# Side-chain replacements in a minibinder against a Bacteroides DUF4325 domain-containing protein

Target, the DUF4325 domain-containing protein from Bacteroides: MTISILSDFNESPGPRYCKQGKASGEEFYHKILNSKFADAIKSKQKLQLNLDGTDGYMSSFWDEAIGNLVFDFSSQKVNEYLEIISKEEPVWKELIFKSIIPEWEERRIKNDTPKKTSQNDHKAWFRLVNGQLEQKIWISSSVV

Starting minibinder: SAFLTPEEAEKAYKIVDELLKKGNKEAQNQLYNHSQSVAGESPEVIYYRVAQYFYRREARANR

The predicted pose of the binder on its target:
Amino acid sequence: MTISILSDFNESPGPRYCKQGKASGEEFYHKILNSKFADAIKSKQKLQLNLDGTDGYMSSFWDEAIGNLVFDFSSQKVNEYLEIISKEEPVWKELIFKSIIPEWEERRIKNDTPKKTSQNDHKAWFRLVNGQLEQKIWISSSVV
Amino acid sequence: SAFLTPEEAEKAYKIVDELLKKGNKEAQNQLYNHSQSVAGESPEVIYYRVAQYFYRREARANR
């Protein structure tokens, strides 16, 4: 299973949150990444993200998209099922696997949810709960 | 490699400098978001990545 950011999402990936602009990491997670990753787990196939060909990325784009992925599925599943192709800029693969995933796993364990400030309603999305994929509108206990 | 040439980098810095001078919120948010999420990168590297992004996007929009 492969997602091309360039062809399947946007040529100019944007900021962290939907309220900050178009093609955000929040938007990518909820519109594409969450359901495709759940499908990868269900089918026991890896999900490849191909990052090449875009105008580049803000680190906050990947921090938001992958941070939510770790929070909903754990780092164990993310490391098992997620593959990154970033030949033009290898730094994104390194940032994702060596910084973002471990940092957000620590936050997941502490129940320190990703900050949720979007004004957009998201449809129900998948989370791994007690070994089962559940699809709900997950209510965050964030202070904002 | 995705690195800009010195000439391209100079153009890229002019673009982002003008965006910031005009109070462009997207450029301000990119700088802020990079500084919050990217472990270990210096302010100079962060500024370069933001400049590179806007340079490429403007070049694409001018086609």

All structures and all effects of sequence changes described here are computed predictions, not measurements.

1. The first design carries H34Y in binder helix 2, where the histidine lies against target M58 and S59 and hydrogen-bonds to the backbone and side chain of S59. The replacement is predicted to hurt binding, so the starting sequence remains the working design. No reliable bound arrangement emerges, perhaps because the longer tyrosine cannot reproduce the short-range hydrogen bonds.

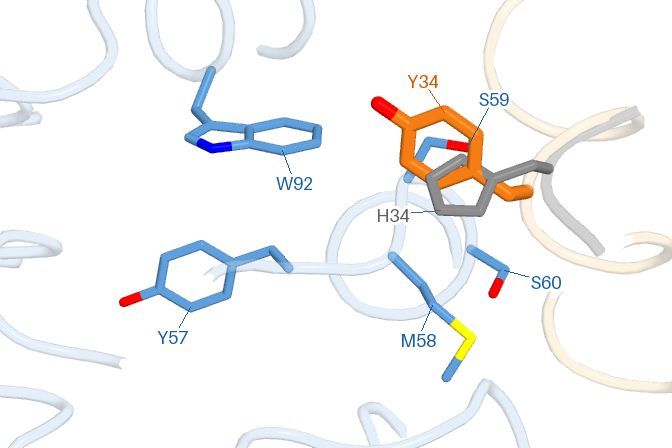
H34Y is overlaid on the earlier pose near target M58, S59 and S60, with the old side chain gray, the new one orange and target residues blue. Only one of the repeated predictions is pictured each time, with dashes for its possible hydrogen bonds; the text counts only contacts that most of the models share.

2. R56D alters a helix 3 arginine that rests against target D55. Modelling indicates that it weakens the interface, and R56 is kept. The variant cannot be placed with confidence; a plausible cause is that a negative charge now faces the target's aspartate.

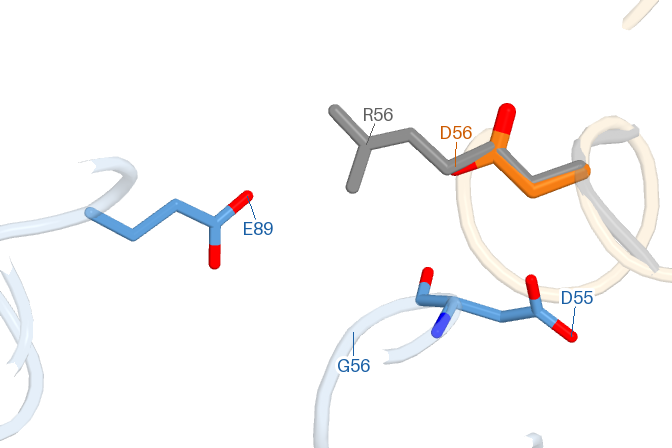
R56D is overlaid on the earlier pose beside target D55, G56 and E89.

3. H34D/Y53W replaces the same histidine together with a helix 3 tyrosine, which contacts target S12, P13 and D55 and hydrogen-bonds to the backbone of S12 and P13. The predicted outcome for engagement of the target is a large improvement, and this becomes the working design. D34 hydrogen-bonds to the backbone of target S59 and S60 and to the S60 side chain, as suits a carboxylate near the start of a helix. W53 keeps the bond to target P13 and extends its packing to G56 and M58. Binder N33 and E41 also gain hydrogen bonds to target Q20 and S59, respectively. The gain cannot be assigned to either replacement alone.

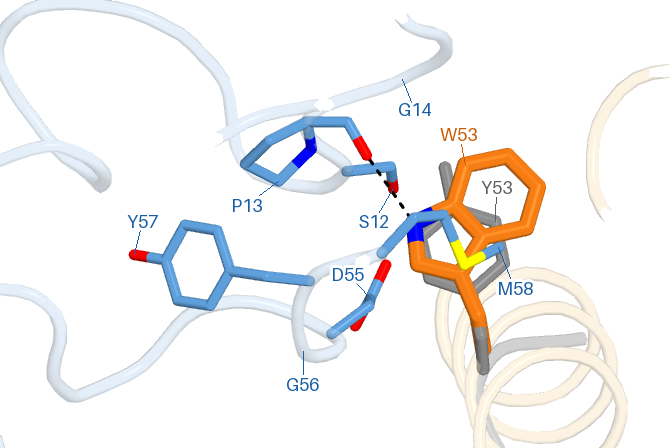
Y53W is shown with target S12, P13, D55, G56 and M58.

4. D34I/W53L changes the aspartate bonded to target S59 and S60 and the tryptophan spanning target P13 and M58. This design is expected to bind far more loosely and is set aside. It yields no dependable complex. Isoleucine cannot accept side-chain hydrogen bonds and leucine offers less surface than an indole, so either could be responsible.

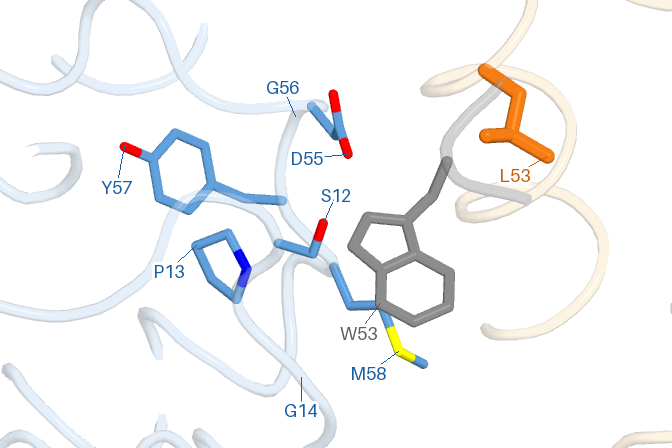
W53L is shown with target S12, P13, G14 and M58.

5. R49T affects a helix 3 arginine that lies against target W92. Once it is made, the modelled interaction is severely undermined, and R49 stays. The binder's position becomes uncertain. Threonine is probably too short to reach the tryptophan, and its branched side chain is also less suited to a helix.

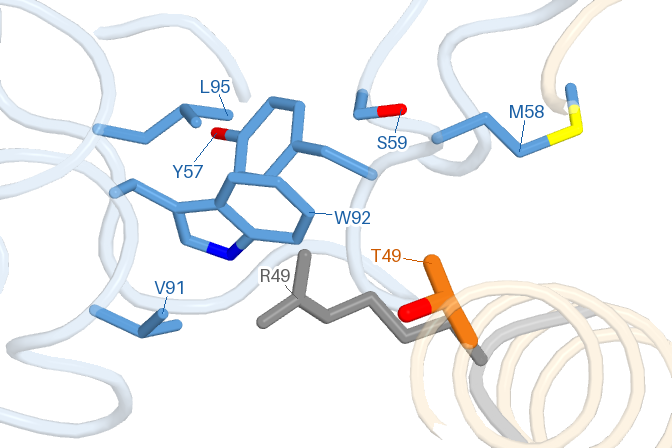
R49T is shown with target Y57, V91, W92 and L95.

6. V38A falls in the binder loop between helices 2 and 3, where valine touches target D63, I100 and E103. The result is improved predicted binding, and V38A joins the working design. Alanine still meets I100 and E103, while its backbone now hydrogen-bonds to D63. Binder S37, A39 and E41 gain contacts with target S59, I100 and L95, respectively, although D34 and W53 give up some packing. The smaller side chain seems to let the whole loop settle closer.

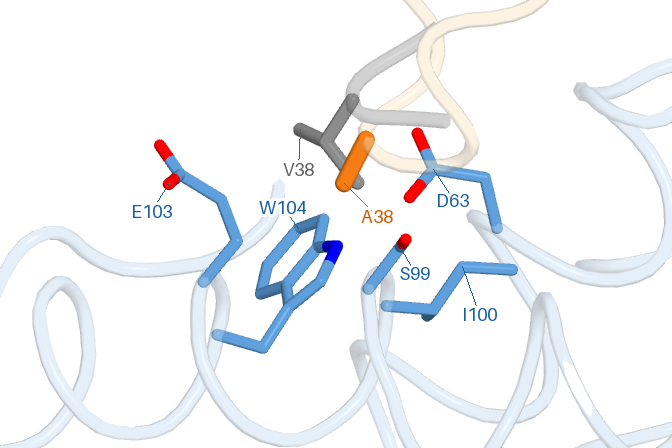
V38A is shown with target D63, I100 and E103.

7. A39D changes the next loop residue, which sits against target L95 and I100. When evaluated, it hurts predicted binding badly and is not retained. D39 hydrogen-bonds to target S59 and still touches L95 but leaves I100, and binder S37 loses its packing against target S59 and D63. A carboxylate is probably costly on a hydrophobic patch bordered by acidic residues.

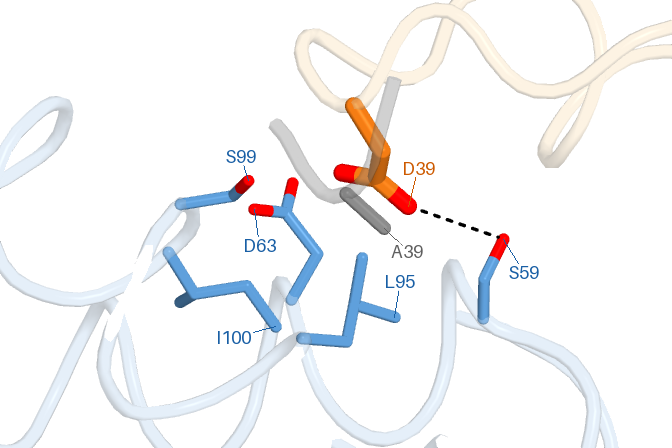
A39D is shown with target S59, D63, L95 and I100.

8. W53V replaces the helix 3 tryptophan, which at this stage covers target G14 and M58 and hydrogen-bonds to the P13 backbone. The model indicates a much weaker interface, so W53 remains. No convincing bound geometry is found. Valine has neither the reach nor the side-chain donor of tryptophan, which suggests that the position needs a large ring able to hydrogen-bond.

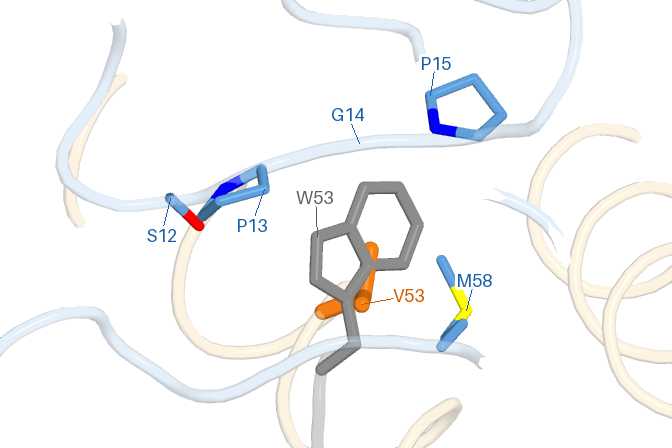
W53V is overlaid on the earlier pose beside target P13, G14 and M58.

9. S37D alters a loop serine that hydrogen-bonds to target S59 and contacts S59 and D63. The computed outcome for engagement is a large loss, and the serine is kept. D37 forms a salt bridge with target R16 and a hydrogen bond to the S60 backbone, but it also sits close to the negative D63. Binder A38 loses its bond to that aspartate and its contact with target I100, and binder N33 loses its backbone bond to R16. Repulsion and a disturbed loop likely outweigh the added bonds.

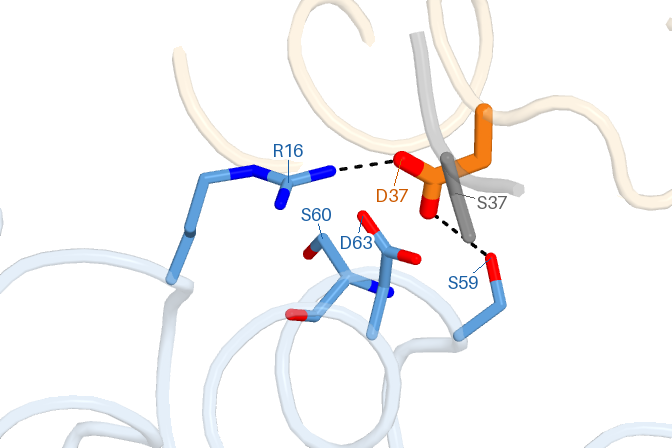
S37D is shown with target R16, S59, S60 and D63.

10. D34S changes the helix 2 aspartate, here touching target M58 and bonded to the backbone and side chain of S60. The variant is predicted to bind more loosely, leaving the working design as it is. Serine only grazes target M58, S59 and S60. Being small and polar appears insufficient without the reach and charge of the carboxylate.

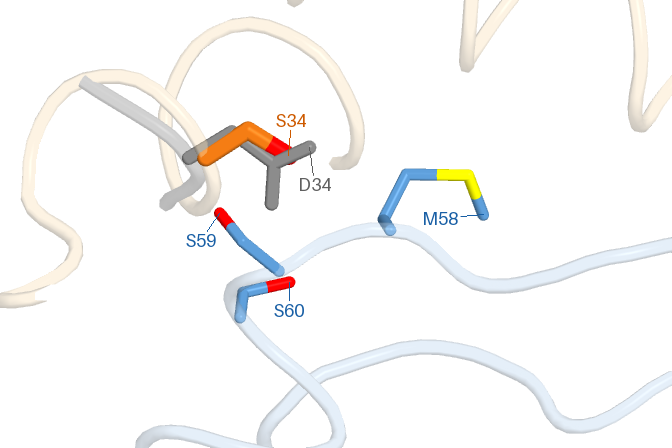
D34S is shown with target M58, S59 and S60.

11. Q30A lies one turn earlier in helix 2, where glutamine contacts target P15 and M58. With this replacement the predicted interaction is strengthened, and it is carried forward. A30 touches only M58. Binder N29 now meets target Q20, binder D34 regains packing against target S59, and binder W53 trades target G14 for S12. Removing a long, flexible side chain may allow the helix to seat better.

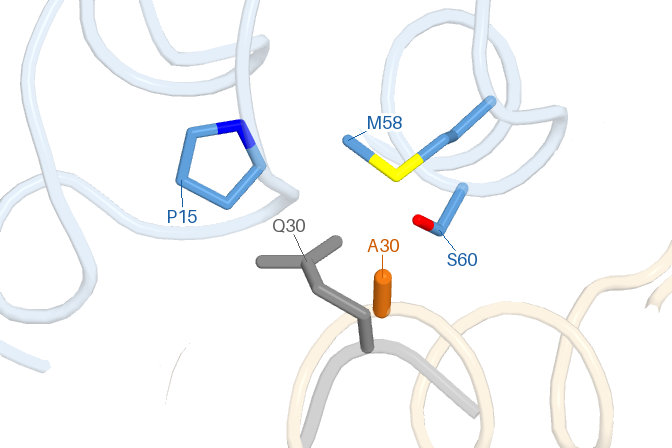
Q30A is shown with target P15, M58 and S60.

12. R60A replaces an arginine near the end of helix 3 that forms salt bridges with target E11 and D55 and hydrogen-bonds to the G53 backbone. The net result is poorer predicted binding, so R60 is retained. Alanine makes only marginal contact with D55, and binder W53 slips off target S12. The loss of charge pairing with these acidic loops is the likely cause.

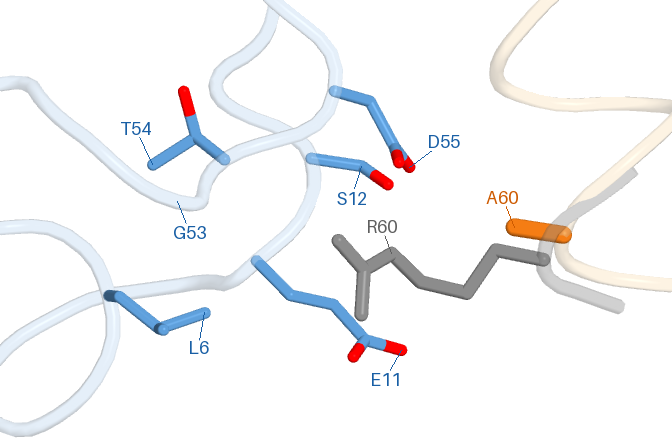
R60A is shown with target E11, G53 and D55.

13. A2E/A39E changes an alanine near the binder's N terminus, which touches target E89, and the loop alanine lying against target L95 and I100. The pair is computed to hurt binding greatly and is dropped. E2 scarcely reaches target E88, and E39 keeps only L95. Binder S37 loses its packing, and binder A38 its bond to target D63. The resemblance to A39D points to position 39, but E2 also brings negative charge near acidic residues, and the effects cannot be separated.

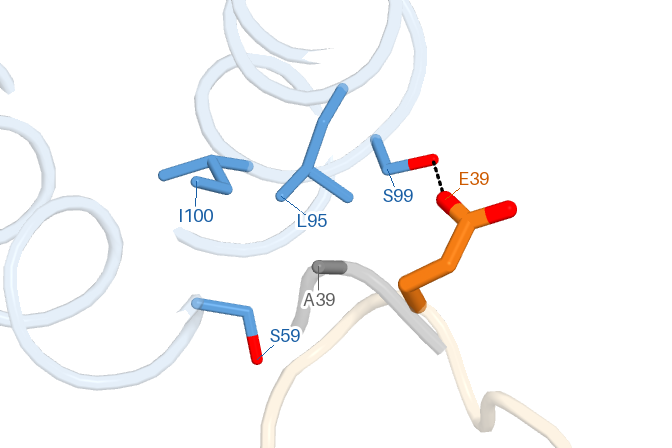
A39E is shown with target S59, L95, S99 and I100.

14. A39Y puts an aromatic ring at the same loop position, next to target L95 and I100. In the model it leaves the interface about as strong as before, and the working design keeps alanine. Y39 retains those contacts, adds target S99 and E103, and hydrogen-bonds to D63, while binder A38 loses its hold on D63 and I100. Gains and losses may cancel. Since a large residue is tolerated, charge explains the acidic variants better than size does.

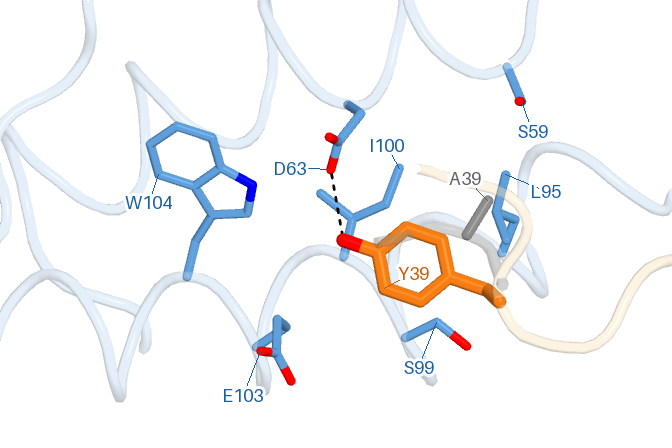
A39Y is shown with target D63, L95, S99, I100 and E103.

15. R49F replaces the helix 3 arginine that now lies against target Y57 and W92 and forms a salt bridge with E89. The effect on predicted engagement is a large loss, and R49 stays. Phenylalanine contacts target V91 and W92 but gives up Y57 and the salt bridge, and binder R56 pairs with E89 instead. Taken with R49T, this suggests that the site favors length combined with positive charge, which hydrophobic bulk does not replace.

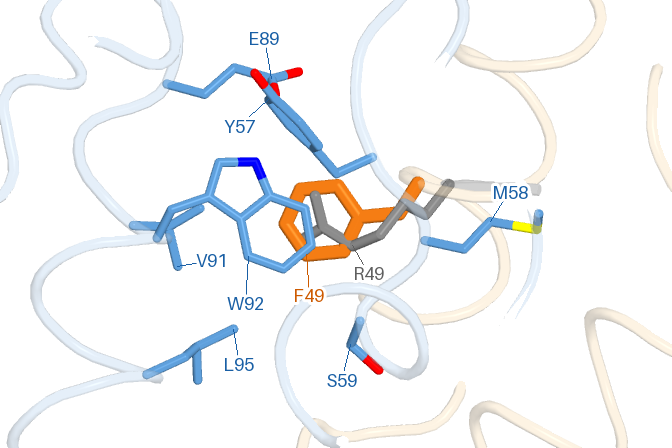
R49F is shown with target Y57, E89, V91 and W92.

16. V50I/R57S alters helix 3 at a valine touching target M58 and an arginine touching target S12. The design is expected to bind much like the working design and is not adopted. I50 still meets M58, whereas S57 only brushes target S12 and D55. Binder A30 and R60 lose packing against M58 and D55, respectively. Both positions seem tolerant of these replacements, although opposing effects could be hidden.

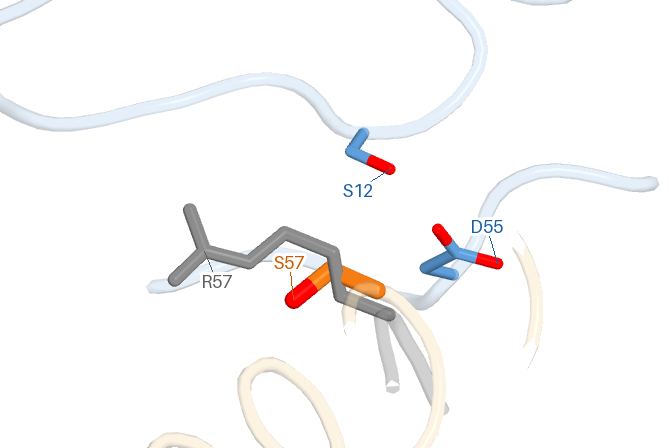
R57S is shown with target S12 and D55.

17. D34I/Q52K replaces the helix 2 aspartate bonded to target S59 and S60, along with a helix 3 glutamine that hardly reaches target E89. Once both are made, the predicted interaction is severely undermined, and neither is kept. The model gives no trustworthy placement. Loss of the aspartate's hydrogen bonds is the likelier cause, given D34S, but a contribution from K52 cannot be excluded.

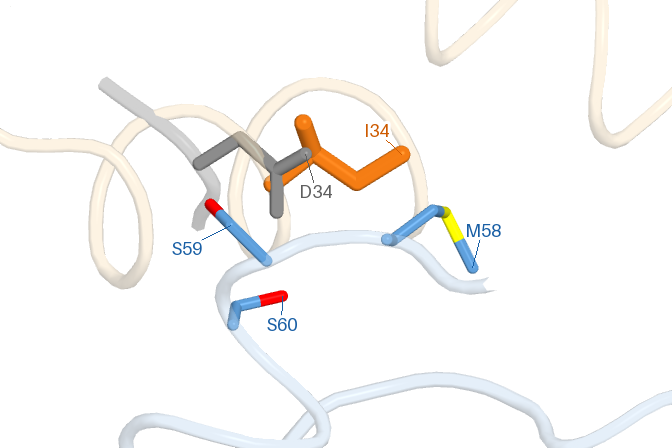
D34I is overlaid on the earlier pose beside target M58, S59 and S60.

The best design overall is design 11, which carries Q30A/H34D/V38A/Y53W and is predicted to bind far better than the starting minibinder.

Its sequence is: SAFLTPEEAEKAYKIVDELLKKGNKEAQNALYNDSQSAAGESPEVIYYRVAQWFYRREARANR

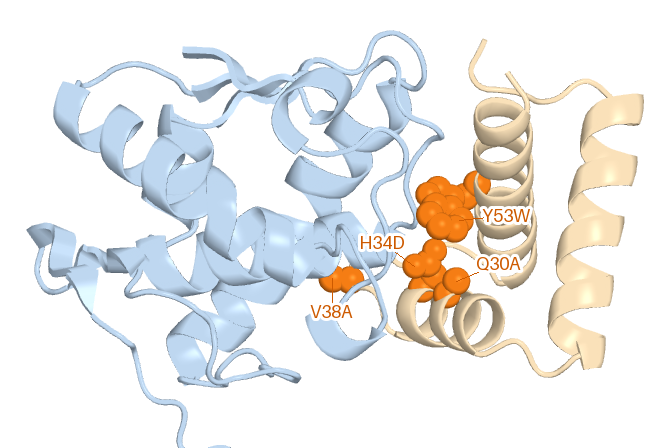
The final complex is shown with the target pale blue, the binder pale orange and the side chains that differ from the start as orange spheres.

Against this target, the predictions favor an interface carried by binder positions 34, 49 and 53. Position 34 is best served by aspartate, which accepts hydrogen bonds from target S59 and S60. Position 53 favors tryptophan, which spans target P13 and M58 and bonds to the P13 backbone. Position 49 favors arginine, which lies against target Y57 and W92 while pairing with E89. Arginines at binder positions 56 and 60 add support along the acidic surface around target D55 and E11.

Around these anchors, the predictions favor small residues: alanine at binder positions 30 and 38, serine at 37, and alanine at 39, where tyrosine is also tolerated. They disfavor aliphatic replacements for W53, removal of the D34 carboxylate, and loss of the arginines at 49, 56 or 60. They also disfavor acidic side chains at binder positions 37 and 39, near target D63, even when those side chains form new hydrogen bonds.